A minibinder on the surface of chloramphenicol acetyltransferase

The surface covered by the binder is a patchwork of short strands, loops and a helical stretch, where nonpolar side chains lie among charged ones and exposed backbone. It belongs to chloramphenicol acetyltransferase from Gammaproteobacteria, and the sequence used may be just one domain of the enzyme. The structures and binding effects described here are model predictions, and experiments might show otherwise.

Target sequence: MDVIDEAYIGKGDTHIKDGVWLGMRAMIMPGVTIGEGAIVAANSVVTKDVEPYTIVGGSPAKLVKHRFDKPVVEELISMKIYDWPPEKFESLRRHLCDSDLSKLTRAITDYDKGL

Starting binder, 75 residues: NELERLIELLKKAKSVEDLEEIAPSGTLYDMFGKVISADQAEDGEHIFQTEENILVIAEVKNGVIVEQEVYELNQ

The two are predicted to dock like this:
Amino acid sequence: MDVIDEAYIGKGDTHIKDGVWLGMRAMIMPGVTIGEGAIVAANSVVTKDVEPYTIVGGSPAKLVKHRFDKPVVEELISMKIYDWPPEKFESLRRHLCDSDLSKLTRAITDYDKGL
Amino acid sequence: NELERLIELLKKAKSVEDLEEIAPSGTLYDMFGKVISADQAEDGEHIFQTEENILVIAEVKNGVIVEQEVYELNQ
């Protein structure tokens, strides 16, 4: 009975999700995940996972601010906005700052219908 | 002191151009992380970071900062 070689389990990789912005000279430790739409201030050292749509900064990086209220963040993630074609994203980007989700949803619907 | 004066000036800025005048070596970003100059600022949230690691998060409407928060990183 042959023994199948086990696959190597590498060290945890750094995972940078879509829409992340990293300031100049930011350092991200191995195994850290930077959530969708997060912003890391310049010269920061990120030692822990960063929640989606947050701003962090410093050495070690700490939460500075949530970019949006939690319901808005959940909706942005569910819509997968960073999978949109670039034209769609640019057309709707100003609506992404609106805390009124019904207006954002309506704008997306109108765009998809060509209105 | 010098850092406190810088923070006071940044808190009184009325436009993103003021931020650039107060801290010329600072970097201005739009809300999606693109480095821009003040004359490119549209309505919406902007982030300005100085060399002293002061972070300004400013809401811009019609060329004017209508709300801002100033953070001293690494405090």

The binder presents a sheet and its adjoining loops to the target. Every mutation is in the binder, and each mutant is made from and compared with the baseline, the best design so far.

The first mutant, leucine 73 to serine, looks like a far worse binder than the baseline in the prediction. Leu73, in the binder's final loop, rests against target Gly57. Glycine leaves its backbone open to a nonpolar neighbor, and a small polar serine probably cannot cover it. The mutant has no reliable docked position, so its contacts are unknown.

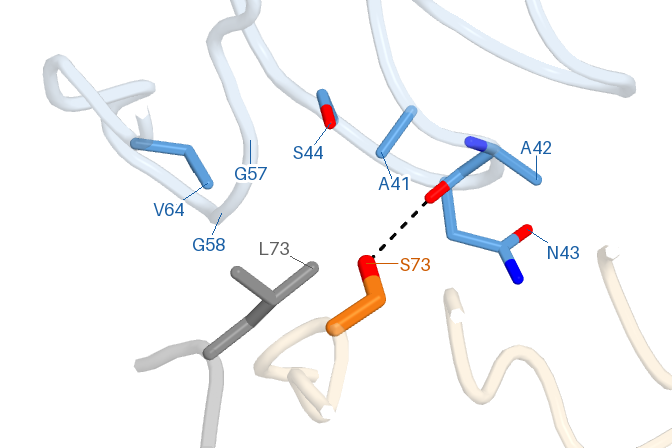
Leucine 73 to serine near target Ala41, Gly57 and Gly58, with the old side chain gray, the new one orange and target residues blue. The close-ups each come from a single predicted structure, whose polar contacts are dashed; the text counts only contacts that most of the models share.

Glutamate 69 to aspartate, with leucine 73 to methionine, seems to diminish predicted affinity sharply. On the binder's fourth strand, the shorter Asp69 keeps the salt bridge to target Lys65 but stops packing against it. Met73 still covers target Gly57 and also reaches Ala41. Either mutation could be responsible.

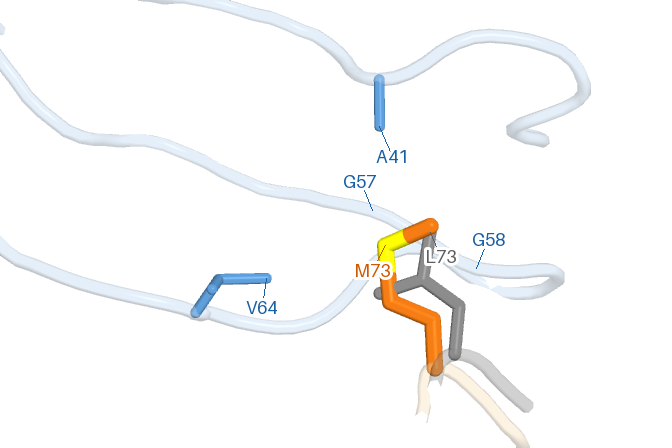
Leucine 73 to methionine beside target Ala41, Gly57 and Gly58.

With glutamate 2 to serine and phenylalanine 32 to methionine, the modelled interaction gains strength over the baseline. Position 2, in the binder's first helix, has no lasting target contact in either form. In a binder loop, Phe32 lies against target Arg93, whereas Met32 settles on Cys97. A flexible side chain may fit this helical patch better, though the two mutations are not tested separately. Both enter the baseline.

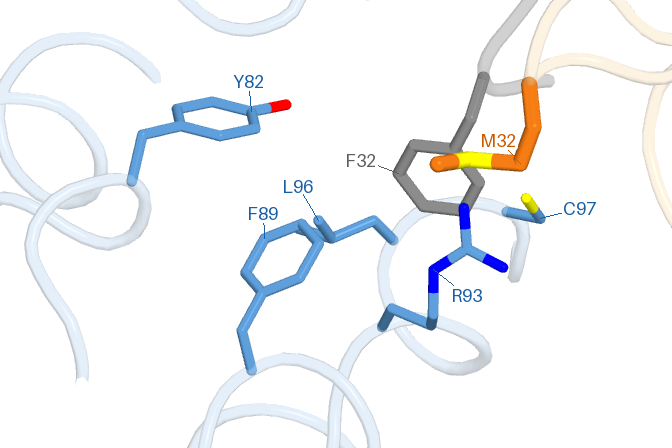
Phenylalanine 32 to methionine near target Arg93, Leu96 and Cys97.

Once methionine 31 is changed to glutamine, affinity is expected to be lower. In the baseline, this loop residue touches target Ile39 and Cys97, and its backbone hydrogen-bonds to Trp21. Gln31 stays on Cys97 and bonds to its backbone, but leaves Ile39 and shifts its own backbone bond to target Arg67. Binder Ile47 also loses target Trp21. An amide appears to be a poor exchange for methionine's nonpolar tip.

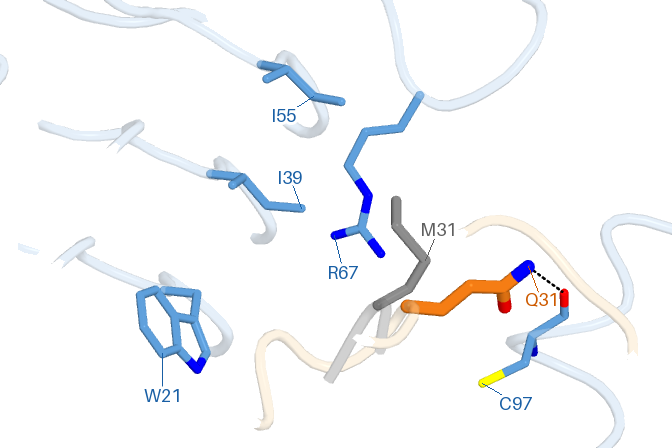
Methionine 31 to glutamine among target Trp21, Ile39, Arg67 and Cys97.

Owing to isoleucine 47 to phenylalanine, isoleucine 57 to glycine and glutamate 69 to aspartate, the modelled complex weakens greatly. On the second strand, Phe47 keeps target Ile39 but trades Trp21 for Ile55. On the third, glycine removes the side chain that lay against target Lys65, which Asp69 now only grazes. Binder Met31 and Met32 lose packing too, so the damage is widespread and has no single clear source.

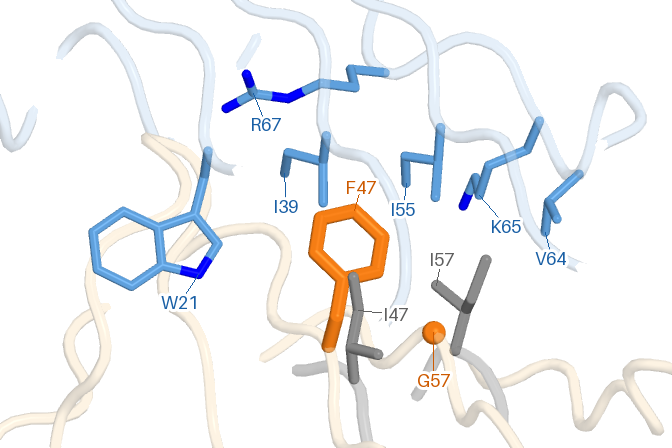
Isoleucine 47 to phenylalanine and isoleucine 57 to glycine, with target Trp21, Ile39, Ile55 and Lys65.

The mutant combining isoleucine 57 to phenylalanine, glutamate 69 to tyrosine and leucine 73 to serine is predicted to be a far worse binder than the baseline. Both residues that pack against target Lys65 become aromatic, and no dependable binding arrangement emerges. Ser73 alone has already had this effect, so little can be learned about the rings.

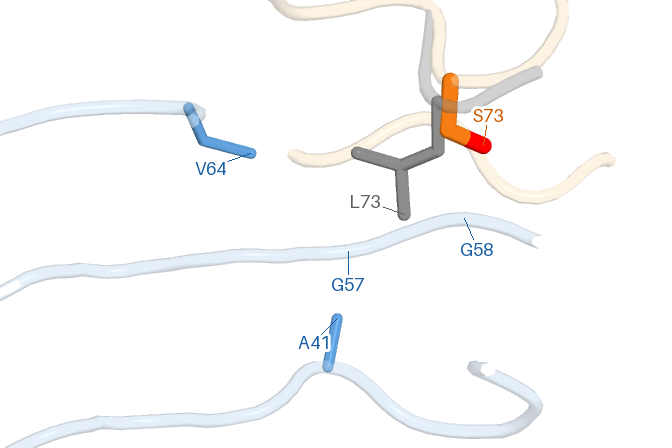
Leucine 73 to serine near target Gly57 and Gly58, with the mutant laid onto the earlier design's pose.

Asparagine 1 to glutamine seems to leave computed affinity essentially intact. Neither amide, at the very start of the binder, holds on to the target, so the extra length has little to act on. The baseline keeps asparagine.

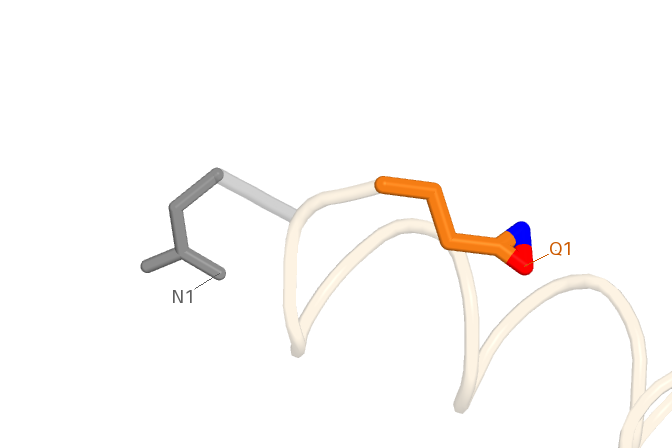
Asparagine 1 to glutamine, with the old binder laid onto the new pose and no target residue close enough to draw.

With methionine 31 to isoleucine and glutamine 49 to glutamate, the predicted interaction loses strength against the baseline. Ile31 keeps target Cys97, loses Ile39 and moves its backbone bond from Trp21 to Arg67. On the second strand, Glu49 preserves glutamine's hydrogen bond to the backbone of target Ala42 but packs on Ala41 instead. Binder Met32 newly reaches target Phe89. The branching at 31 or the charge at 49 could carry the cost.

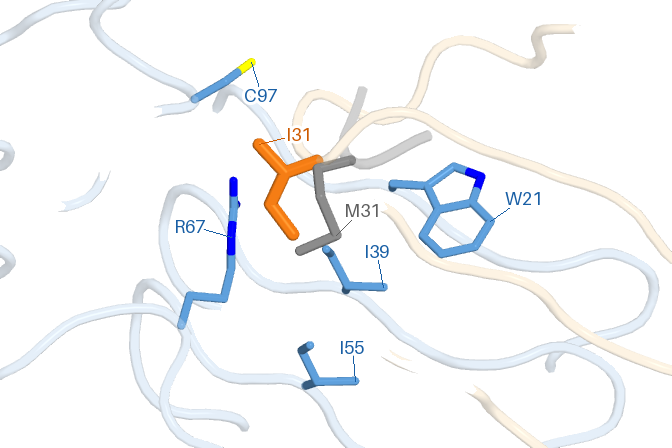
Methionine 31 to isoleucine among target Trp21, Ile39, Arg67 and Cys97.

Once methionine 32 to glutamate and glutamine 49 to valine are in the sequence, affinity is expected to be much lower. The mutant cannot be placed on the target with confidence. Glutamate puts a charge where methionine covered target Cys97, and valine's side chain cannot hydrogen-bond to target Ala42. Either might unseat the binder.

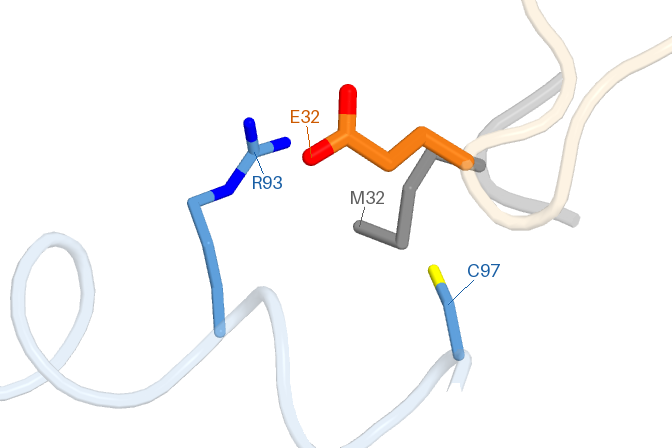
Methionine 32 to glutamate near target Arg93 and Cys97, with the mutant laid onto the earlier design's pose.

After tyrosine 71 to arginine, the modelled complex stays about as strong as before. On the fourth strand, arginine packs against target Val64 as the ring did and adds a hydrogen bond to its backbone. Binder Met31 gains target Arg67, while binder Glu69 loses both its packing and its salt bridge with Lys65. These shifts may cancel, and the baseline keeps tyrosine.

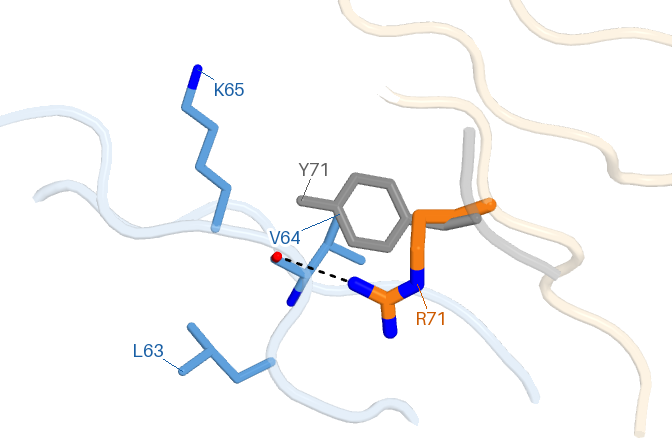
Tyrosine 71 to arginine beside target Leu63, Val64 and Lys65.

The isoleucine 47 to tryptophan mutant looks, in the model, like a far worse binder than the baseline. Like phenylalanine, Trp47 keeps target Ile39 and exchanges Trp21 for Ile55. Despite small gains elsewhere, binder Tyr29, Met31 and Met32 lose their packing on target Trp21, Ile39 and Cys97, respectively. The large ring probably crowds the neighboring loop out of place.

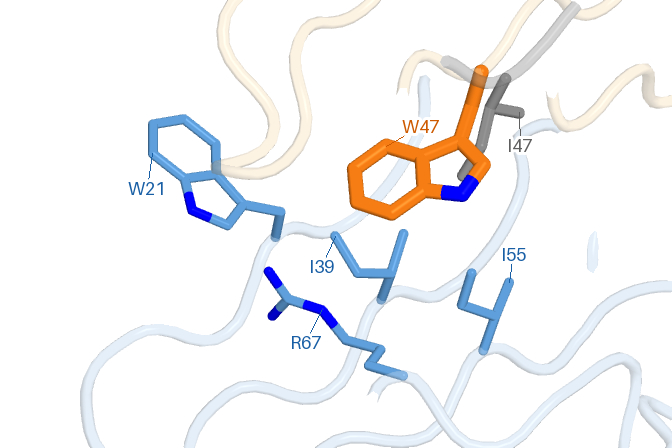
Isoleucine 47 to tryptophan among target Trp21, Ile39 and Ile55.

Together, methionine 32 to leucine, asparagine 53 to leucine and glutamate 69 to tyrosine seem to leave predicted affinity much as it is. Leu32 spans target Arg93 and Cys97, while position 53, on the third strand, gives up a faint touch on target Ala42 and Asn43. Tyr69 packs against target Lys65 without a salt bridge, again suggesting that this charge pair is dispensable. None of the three is kept.

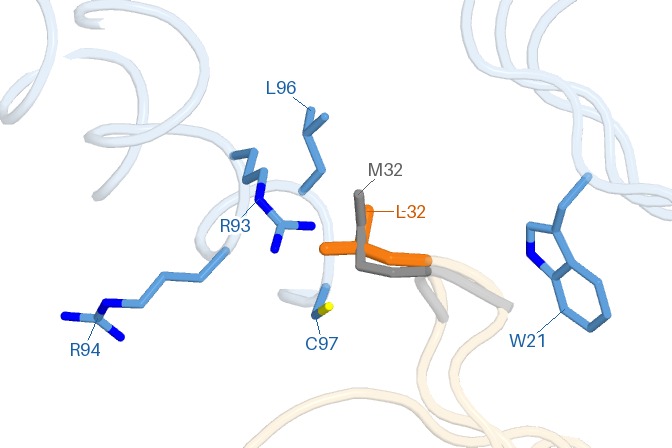
Methionine 32 to leucine near target Arg93, Leu96 and Cys97.

With histidine 46 to tyrosine, the computed interaction gains strength over the baseline. Neither residue, on the second strand, makes a persistent target contact. Yet binder Asp30 now meets target Cys97, Met31 meets Arg67, and Ile47 meets Ile55. Tyrosine may act indirectly, by settling the sheet and nearby loop. It joins the baseline.

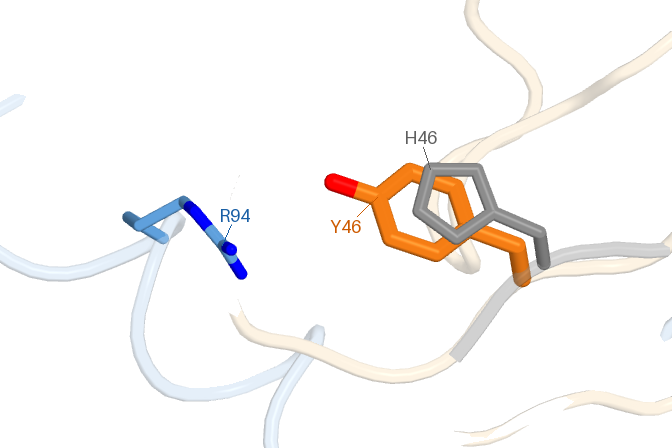
Histidine 46 to tyrosine, with target Arg94.

Once methionine 31 to isoleucine is made on its own, affinity is expected to be lower. This time Ile31 retains target Trp21, Ile39 and Cys97, but it misses Arg67, and the new contacts of binder Asp30 and Ile47 disappear. Taken with the glutamine result, this suggests that the site prefers a side chain both nonpolar and unbranched.

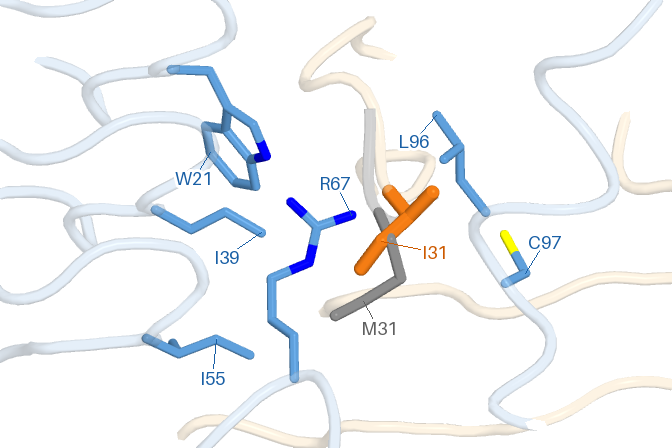
Methionine 31 to isoleucine among target Trp21, Ile39, Arg67 and Cys97.

Following glutamine 40 to serine, the predicted complex holds about as well as before. This loop position has no regular partner on the target with either residue. Binder Asn74 stops packing on target Ser59, at no evident cost, and the baseline is unchanged.

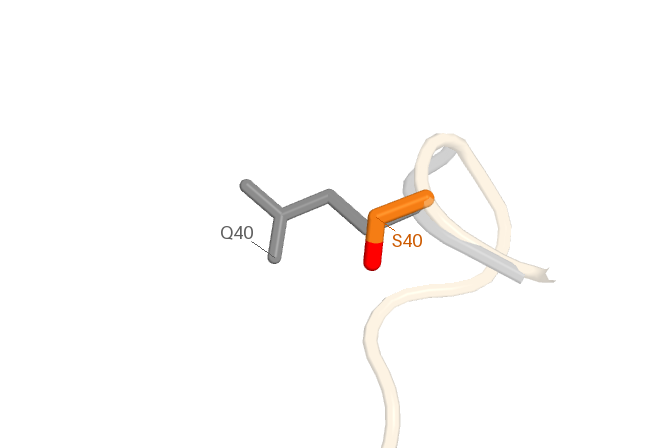
Glutamine 40 to serine, with no target residue close enough to draw.

The mutant with glutamate 42 to arginine, glutamate 59 to leucine and leucine 73 to tyrosine is modelled as a far worse binder than the baseline. Reversing the charge at loop position 42 breaks a salt bridge to target Arg94. Leu59, on the third strand, removes a negative charge near target Asp98 but only brushes Cys97. Tyr73 spreads over target Ala41, Gly57 and Gly58 and bonds to the Ala42 backbone, while binder Ile47 and Asn74 lose packing. The broken salt bridge and the bulky ring are both plausible causes.

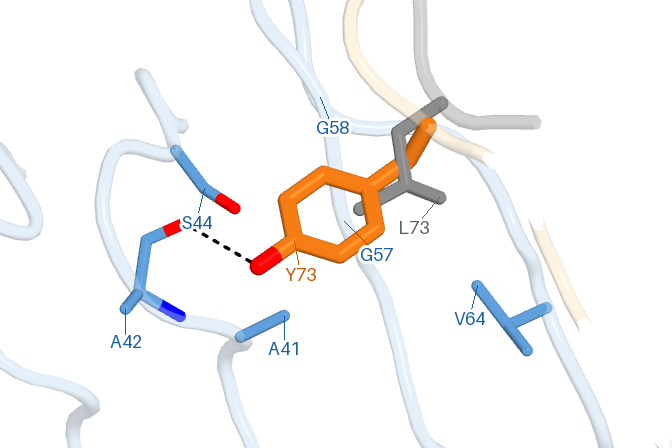
Leucine 73 to tyrosine beside target Ala41, Ala42, Gly57 and Gly58.

Aspartate 30 to tyrosine, with tyrosine 71 to valine, seems to diminish predicted affinity severely. Tyr30 covers target Arg93 as well as Cys97, and Val71 still touches target Val64. However, binder Met31 leaves Cys97, and Glu45, on the second strand, loses its salt bridge to target Lys65 and its backbone bond to Cys97. The new ring may displace its neighbors, though the smaller valine could also contribute.

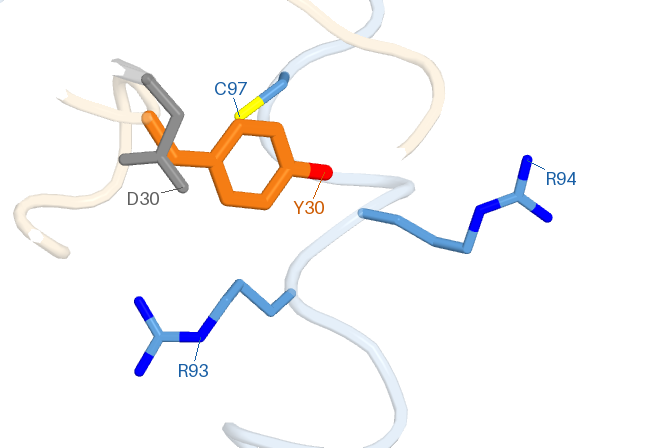
Aspartate 30 to tyrosine near target Arg93, Arg94 and Cys97.

With glutamate 59 to lysine, tyrosine 71 to phenylalanine and asparagine 74 to aspartate, the modelled interaction gains strength over the baseline. Lys59 removes the like-charge pairing with target Asp98 and packs on Ser99, to which the backbone of binder Val60 now bonds. Phe71 keeps target Val64. In the final loop, Asp74 gives up packing on target Gly58 and Ser59 but bonds backbone to backbone with Ser59 and forms a salt bridge with Lys62. Binder Asp30 loses target Cys97. Better charge matching is a likely explanation, although no mutation is isolated. All three are kept.

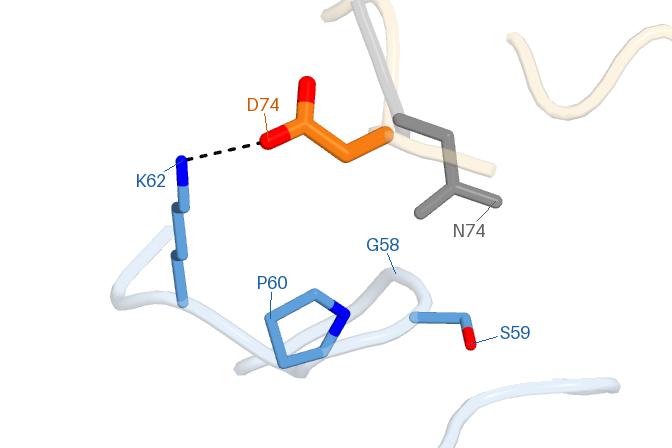
Asparagine 74 to aspartate near target Gly58, Ser59 and Lys62.

This last mutant is the best design overall, predicted to bind far better than the start and with a confidently modelled interface. It carries Ser2, Met32, Tyr46, Lys59, Phe71 and Asp74.

Final binder: NSLERLIELLKKAKSVEDLEEIAPSGTLYDMMGKVISADQAEDGEYIFQTEENILVIAKVKNGVIVEQEVFELDQ

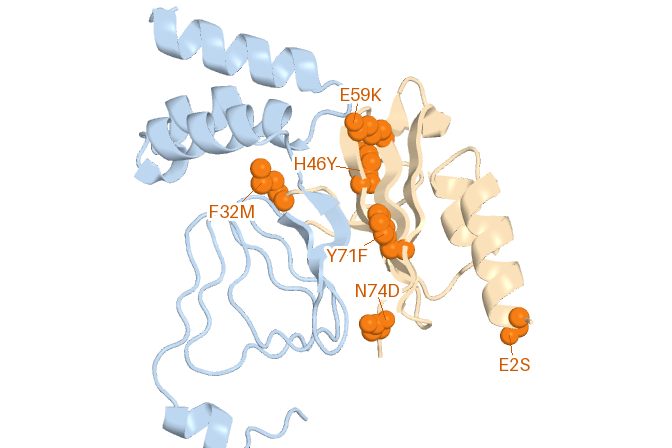
The final complex, with the target pale blue, the binder pale orange and the side chains that differ from the start as orange spheres.

The predictions favor a closely fitted nonpolar center on target Trp21, Ile39, Ile55 and Cys97, supplied by binder Tyr29, methionine at 31, methionine or perhaps leucine at 32, and isoleucine at 47, with indirect help from Tyr46. They favor leucine at 73 over target Gly57, packing from binder Leu55 and a ring or long side chain at 71 on target Val64, and packing from positions 57 and 69 on target Lys65. The preferred polar contacts include binder Gln49 with the target Ala42 backbone and binder Glu45 with target Lys65 and Cys97, along with a positive charge at 59 near target Asp98 and a negative one at 74 near target Lys62. The predictions argue against serine at 73, glutamine or isoleucine at 31 and a large ring at 47. Less certainly, since these are tested only in combination, they also disfavor shortening 57 or 69 and adding rings at 30 or 73.